Client: My target is an HxlR family transcriptional regulator from Pseudomonas.

Its sequence is: MSVDEERHRKTREQLKAAAPLEPRVAELVNGVIARVADKWTMIILDVLAEHGETRFLQLQRLVGGISQKMLTQTLRDMEREGLVIRTVHPEVPPRVEYRLTDLGLSLGEAFCGVWIWAQAHLEAIERARAAFDERNPKR

My starting minibinder is: SPPLTEEQRRALARILEEGGREFARIDRRAQRAARAGDDEARYEAILERYRSLMRVMRRMYRVLGLKPH

Computed backbone of the complex, before any changes:
């Protein structure tokens, strides 16, 4: 038995033995997906990647169109999910800044990848939608 | 939505090719930093890798006539 044959056998056995996601894992994954669906999270990721470590009020201005209350809640959610680090510098008055974690960078990259994919395949997607609509006219 | 012109198709292909080369270059830097155990250099390289994708995205927006945000 070759090394390649053994690797294929082990992989097939691992896939067959795979259990459904544990409820805790499914809950965590769904939480991350909800962050991706939140437009403010994606905008904040891009702004922090572009500008680096950023103070709250500057972040609010750069994001644009977000209330202070919404920004506060979104940053709190992002911190809880491990996407940003909140740093309090002990100045007078204290200076609070936010920056992306490794996980935040990874999520931002994933989102850009989906966007780039969609733009690269725009014509194919539009053709598929048109063909579907022609076969399934609305009543 | 109107179909893409031949000029737009060529521009998108060029952007993706150039972007892919830039991304690969930065990714190799990130991998080297990771192998060296240099967490700060790894973070900075990954950040630049993300920024390179944002640049690709913005260039594609311009070709398609969309407004970037």
């Amino acid at each position: 038995m070759s090394v390649d044959e053994e690797r294929h056998r082990k992989t097939r056995e691992q896939l067959k033995a795979a259990a459904p996601l544990e409820p805790r894992v499914a809950e965590l994954v769904n939480g991350v997906i909800a962050r991706v669906a939140d437009k403010w999270t994606m905008i904040i990721l891009d702004v922090l990647a572009e500008h680096g470590e950023t103070r709250f009020l500057q972040l609010q201005r750069l994001v644009g169109g977000i209330s202070q209350k919404m920004l506060t809640q979104t940053l709190r959610d992002m911190e809880r999910e491990g996407l940003v680090i909140r740093t309090v510098h002990p100045e007078v008055p204290p200076r609070v800044e936010y920056r992306l974690t490794d996980l935040g960078l990874s999520l931002g990259e994933a989102f850009c990848g989906v966007w780039i994919w969609a733009q690269a395949h725009l014509e194919a997607i539009e053709r598929a939608r048109a063909a579907f609509d022609e076969r399934n006219p609305k009543r | 939505s109107p179909p893409l012109t031949e000029e737009q198709r060529r521009a998108l292909a060029r952007i993706l090719e150039e972007g892919g080369r830039e991304f690969a270059r930065i990714d190799r830097r990130a991998q080297r930093a990771a192998r060296a155990g240099d967490d700060e250099a790894r973070y900075e390289a990954i950040l630049e890798r993300y920024r390179s994708l944002m640049r690709v995205m913005r260039r594609m927006y311009r070709v398609l006539g969309l407004k970037p945000h």

What is the site like?

Consultant: It is mostly helical. The target offers a hydrophobic strip, including Leu45, Ala49, Leu105, Cys112, Trp115 and Ile116, bordered by the acidic Asp46, Glu50, Asp102, Glu109 and Glu123. The binder lays its second helix along it. Every structure and effect here is computed, with nothing measured in a lab.

Client: Is F23Y good or bad for binding?

Consultant: Good, by prediction. Phe23, in the binder's first helix, only grazes target Glu109, and tyrosine does the same despite its added hydroxyl, so the contacts don't explain the gain. This mutant becomes the current lead.

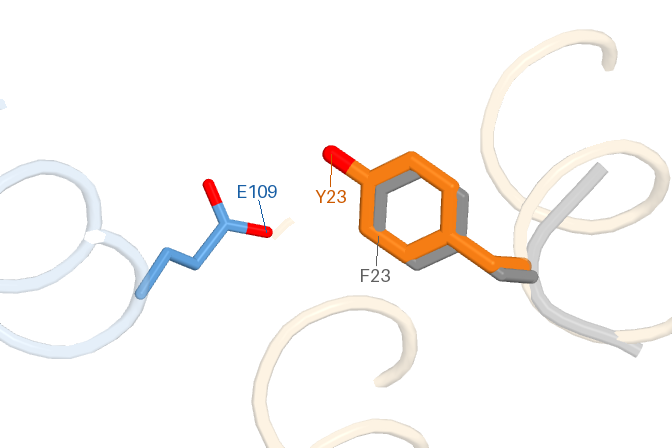
F23Y beside target Glu109, with the old side chain gray, the new one orange and the target blue. Here and below, any dashes link polar atoms that lie close in one sampled model; the text counts only contacts that most of the models share.

Client: How would you categorise Y43H: affinity-enhancing, affinity-reducing or affinity-neutral?

Consultant: Strongly affinity-reducing in the prediction. Tyr43, in the binder's second helix, hydrogen-bonds to the target's Arg99 and Leu100 backbone while resting against Arg99 and Leu105. With histidine, the binder cannot be placed reliably. The smaller, more polar ring probably fails to span those partners, and Tyr43 stays.

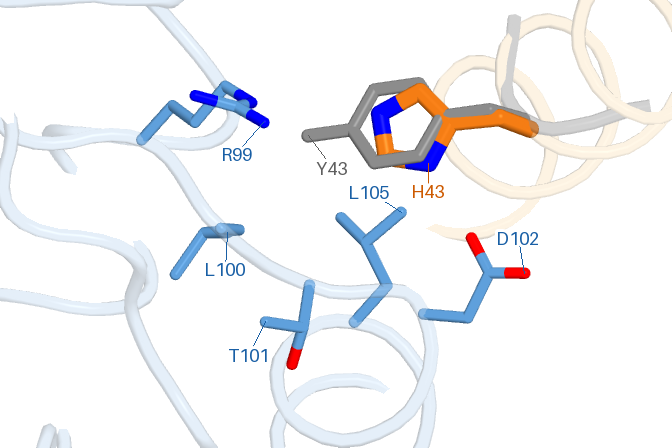
Y43H with target Arg99, Leu100, Asp102 and Leu105.

Client: What happens to affinity when R51Y is introduced?

Consultant: Predicted affinity falls sharply. The binder's second-helix Arg51 hydrogen-bonds to the target backbone at Ala49 and Glu50, whereas the mutant has no dependable bound structure. A rigid, neutral ring may suit this acidic edge less than a flexible, positive chain. The current lead stands.

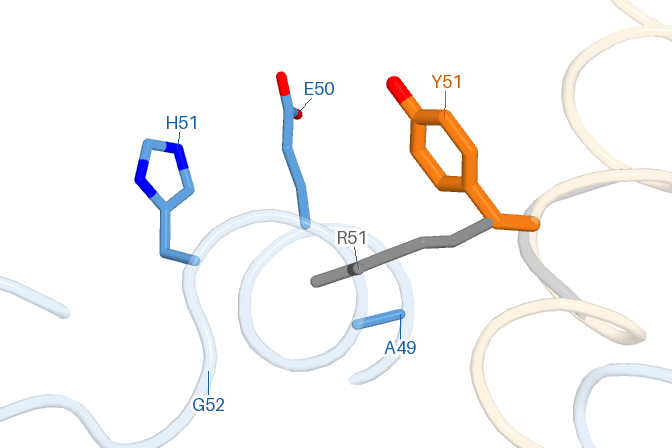
R51Y with target Ala49, Glu50, His51 and Gly52.

Client: Are A36R and R42F together good or bad for binding?

Consultant: Very bad, as modelled, so neither is kept. The binder's first-helix Ala36 has no consistent target contact, while its second-helix Arg42 forms a salt bridge with target Asp102. The mutant's placement is too uncertain to show new contacts. Losing that positive charge could matter, but the two mutations' effects can't be separated.

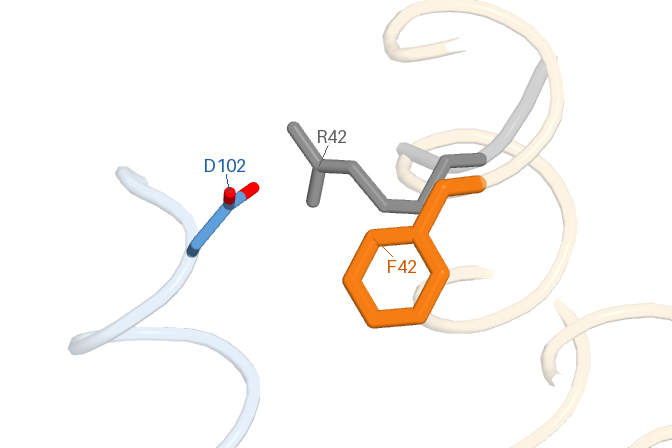
R42F beside target Asp102.

Client: Which category does L16D fall into?

Consultant: About affinity-neutral, by prediction. Leu16, in the binder's first helix, brushes target Ile116 and Ala120, and aspartate makes no lasting contact. Binder Met60 also lets go of target Ala120, and binder Tyr61 of target Gln119, suggesting that these contacts contribute little. The current lead keeps Leu16.

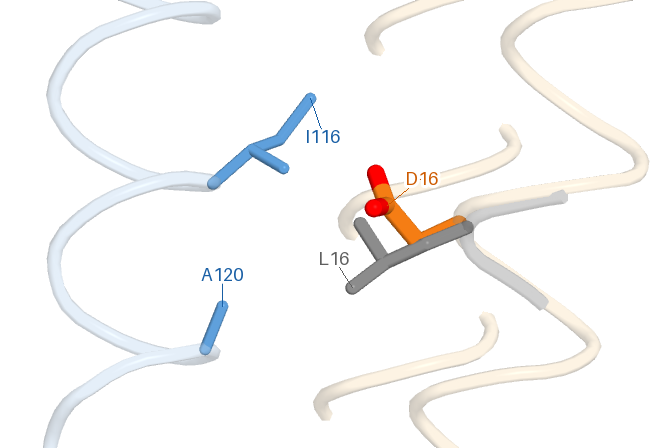
L16D with target Ile116 and Ala120.

Client: What does Y61G do to affinity?

Consultant: Computed affinity rises. Tyr61, late in the binder's second helix, lies against target Trp115 and Gln119, with a backbone hydrogen bond to the latter. Glycine hardly reaches Gln119, but the backbone of binder Met57 now bonds to it, while binder Met54 loses touch with target Glu50. Removing the ring may let the helix settle more comfortably. Y61G joins the current lead.

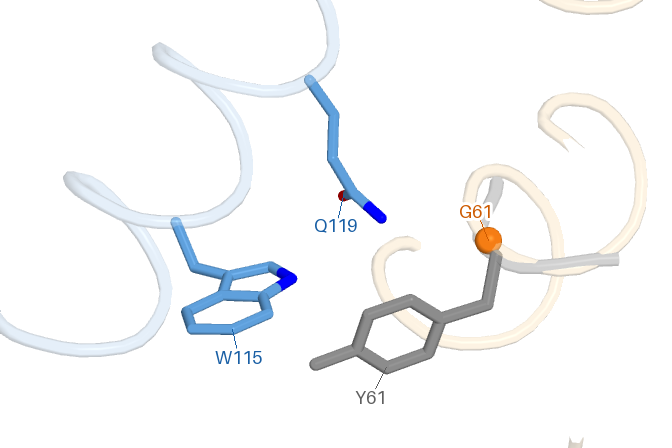
Y61G with target Trp115 and Gln119.

Client: Good or bad for binding: I46S with L47R?

Consultant: Good, the prediction says, and both second-helix mutations are carried forward. Binder Ile46 leans on target Leu105, whereas serine only skims Leu105 and Glu109. Binder Arg47 retains leucine's contacts with target Ala49 and Leu105 and adds a hydrogen bond to the Ala49 backbone.

Elsewhere, binder Tyr23 gains a hydrogen bond to target Glu109, and binder Arg51 loses its bonds to the target backbone. Arginine's hydrocarbon stem and polar tip plausibly suit the strip's border, but neither mutation can take the credit alone.

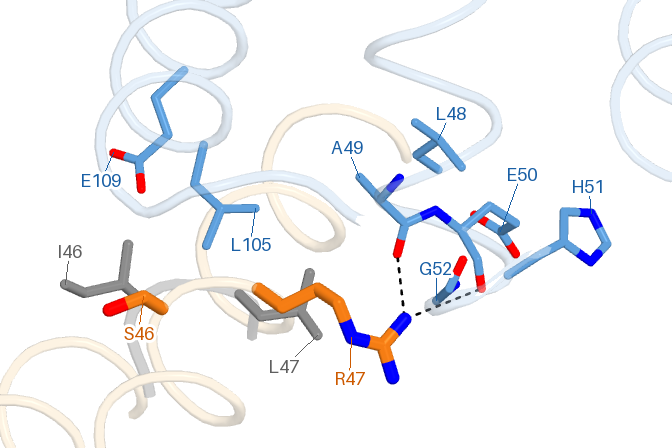
I46S and L47R with target Ala49, Glu50, Leu105 and Glu109.

Client: Is R49D affinity-enhancing, reducing or neutral?

Consultant: It is predicted to be heavily affinity-reducing. Arg49, in the binder's second helix, lies along target Glu109 and forms a salt bridge with it. Aspartate puts a negative charge there, probably turning attraction into repulsion. New contacts elsewhere, including binder Tyr43 with target Arg99, don't compensate. Arg49 stays.

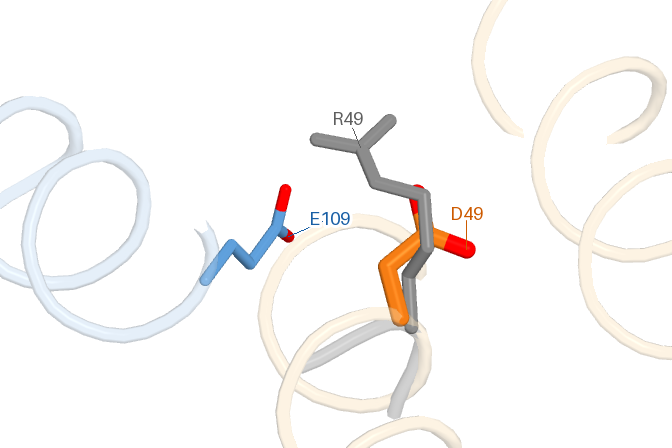
R49D beside target Glu109.

Client: How does affinity respond to R47W?

Consultant: Modelled affinity drops steeply. Like binder Arg47, tryptophan touches target Ala49 and Leu105 and bonds to the Ala49 backbone, and it also reaches Gly52. However, binder Arg51 loses a salt bridge with target Glu50, and binder Ser1 its hydrogen bond to target Glu126. The bulky, uncharged ring may disturb the wider fit, so Arg47 remains.

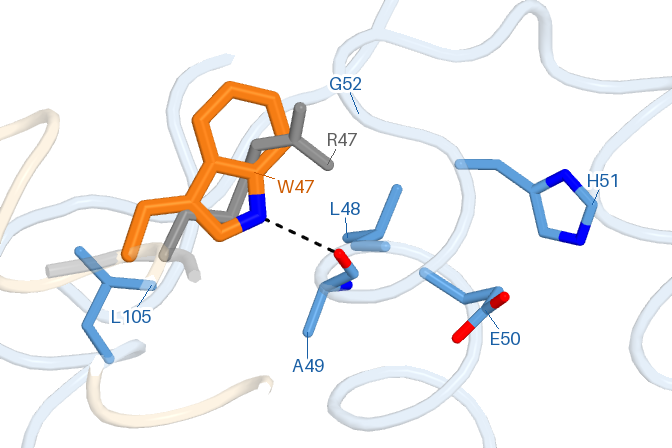
R47W with target Ala49, Glu50, Gly52 and Leu105.

Client: Would R9Y be good or bad for binding?

Consultant: Bad, according to the prediction. Arg9, in the binder's first helix, forms a salt bridge with target Glu123. Tyrosine hydrogen-bonds to that residue and rests against it, but a flexible, positive side chain seems to suit the spot better. The current lead is unchanged.

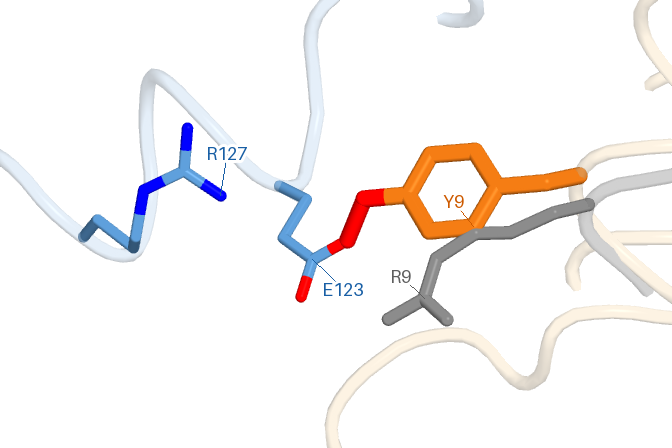
R9Y with target Glu123 and Arg127.

Client: How do you classify M57R?

Consultant: Affinity-enhancing, as computed. Met57, in the binder's second helix, sits against target Cys112 and Trp115, its backbone bonded to Gln119. Arginine preserves all that, touches target Ile116 and forms a salt bridge with target Asp46. Pairing a charge while covering the hydrophobic surface apparently outweighs two losses: binder Arg58's salt bridge with target Glu50 and binder His69's hydrogen bond to target Asp46. This mutant is now the current lead.

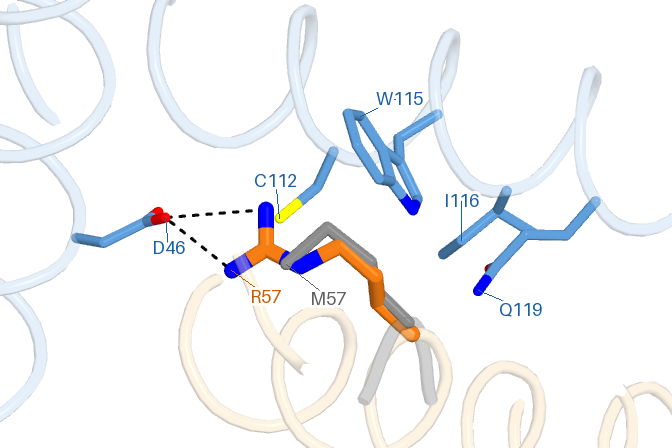
M57R with target Asp46, Cys112, Trp115, Ile116 and Gln119.

Client: What happens to affinity with R9K?

Consultant: It is expected to hold roughly steady. Binder Arg9's salt bridge with target Glu123 gives way to a glancing lysine contact. Given the tyrosine result, a positive charge nearby may be enough without a close pairing. Arg9 is retained.

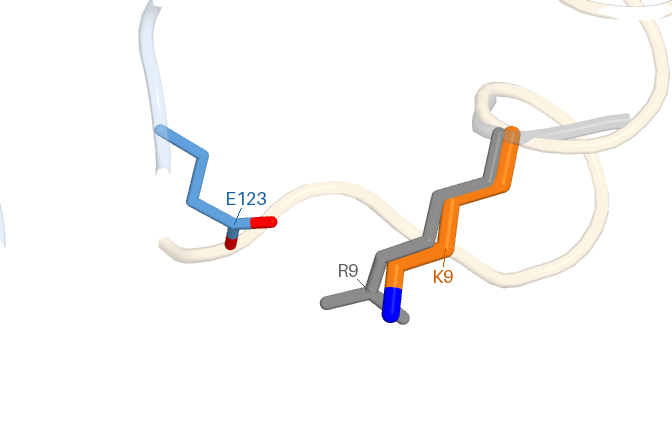
R9K beside target Glu123.

Client: And M54L, good or bad for binding?

Consultant: Neither, by prediction. Both side chains at this second-helix position rest on target Asp46, so similar hydrophobic bulk seems to serve. Binder Arg58 regains its salt bridge with target Glu50, while binder Arg47 loses a bond to that residue's backbone and binder Arg57 leaves target Ile116. The current lead keeps Met54.

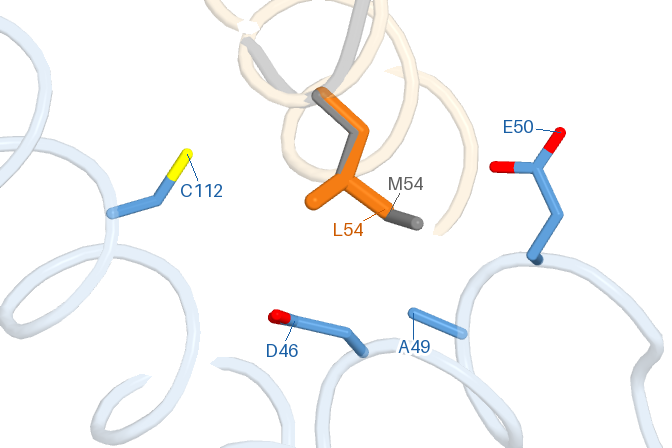
M54L with target Asp46, Ala49, Glu50 and Cys112.

Client: What category fits R42K?

Consultant: Essentially affinity-neutral, as modelled. Binder Arg42 forms a salt bridge with target Asp102, which lysine scarcely reaches. That close pairing looks dispensable, at least while the positive charge remains. The mutation isn't adopted.

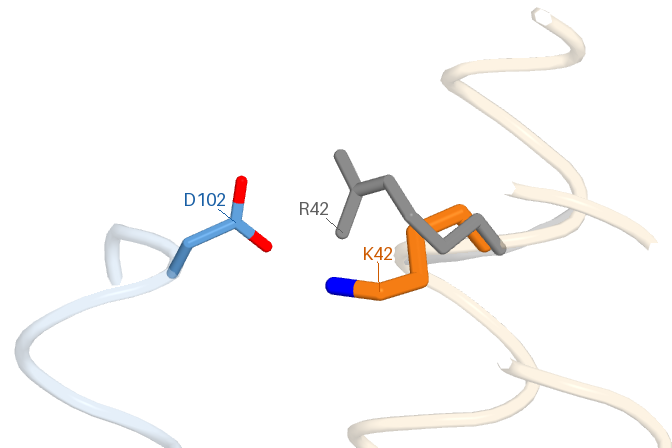
R42K beside target Asp102.

Client: Where does affinity go with R57L?

Consultant: Predicted affinity falls. Leucine touches target Trp115, Ile116 and Gln119, but gives up arginine's salt bridge with Asp46, contact with Cys112 and backbone bond to Gln119. As with methionine, hydrophobic contact without the charge seems to offer less. Binder Arg57 stays.

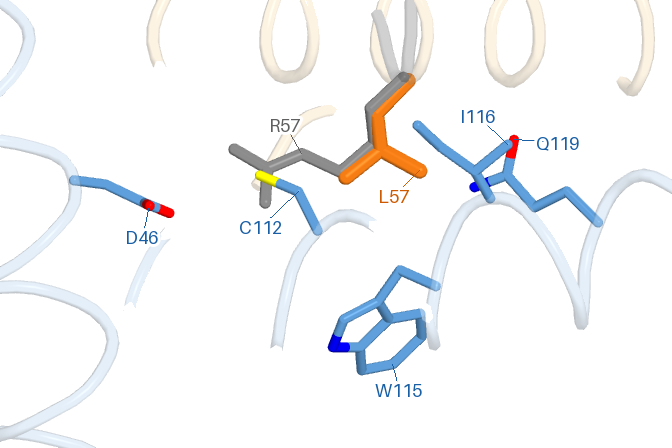
R57L with target Asp46, Cys112, Trp115, Ile116 and Gln119.

Client: Is Y50M good or bad for binding?

Consultant: Neither, as far as the prediction shows. Tyr50, in the binder's second helix, nestles among target Leu45, Ala49, Leu105, Gly108 and Glu109, and hydrogen-bonds to the side chain and backbone of Asp46. Methionine keeps that packing without the bonds, suggesting that filling the space matters most. The current lead retains Tyr50.

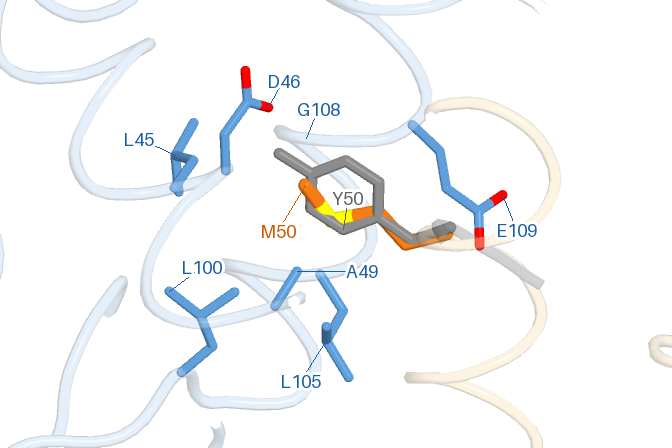
Y50M with target Leu45, Asp46, Ala49, Leu105, Gly108 and Glu109.

Client: Which design comes out best overall?

Consultant: The one carrying F23Y, I46S, L47R, M57R and Y61G. It ranks far above the start, with a confidently predicted interface.

Its sequence is: SPPLTEEQRRALARILEEGGREYARIDRRAQRAARAGDDEARYEASRERYRSLMRVRRRMGRVLGLKPH

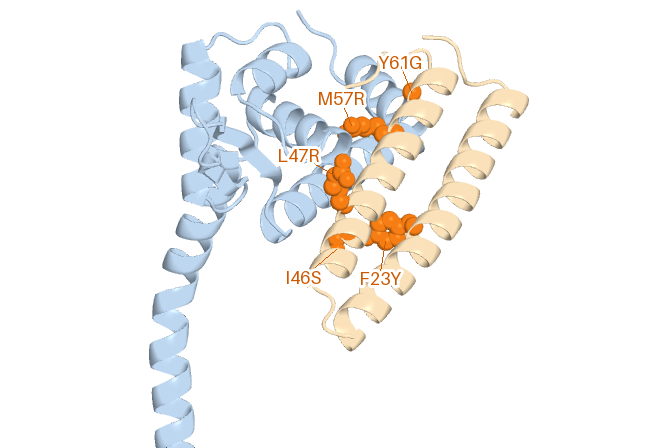
The whole final complex, with the target pale blue, the binder pale orange and side chains that differ from the start as orange spheres.

Client: So what does this target want from a binder?

Consultant: The predictions favor a helix that covers the hydrophobic strip and presents positive charges to its acidic borders. Binder Tyr43 and Tyr50 cover the area around target Leu105, with methionine also tolerated at 50, and either methionine or leucine serves at 54. Binder Leu53, Val56, Met60 and Leu64 extend the packing, though no mutant probes them.

Arginine is favored at binder positions 49, 51 and 57, pairing with target Glu109, Glu50 and Asp46 respectively, and at 47, where it bonds to the target backbone. Binder positions 9 and 42 accept arginine or lysine. Tyrosine is preferred to phenylalanine at 23, and glycine to tyrosine at 61.

On the binder, the predictions argue against an acid at 49, histidine at 43, leucine at 57, and trading the arginines at 9, 47 or 51 for bulky aromatic rings.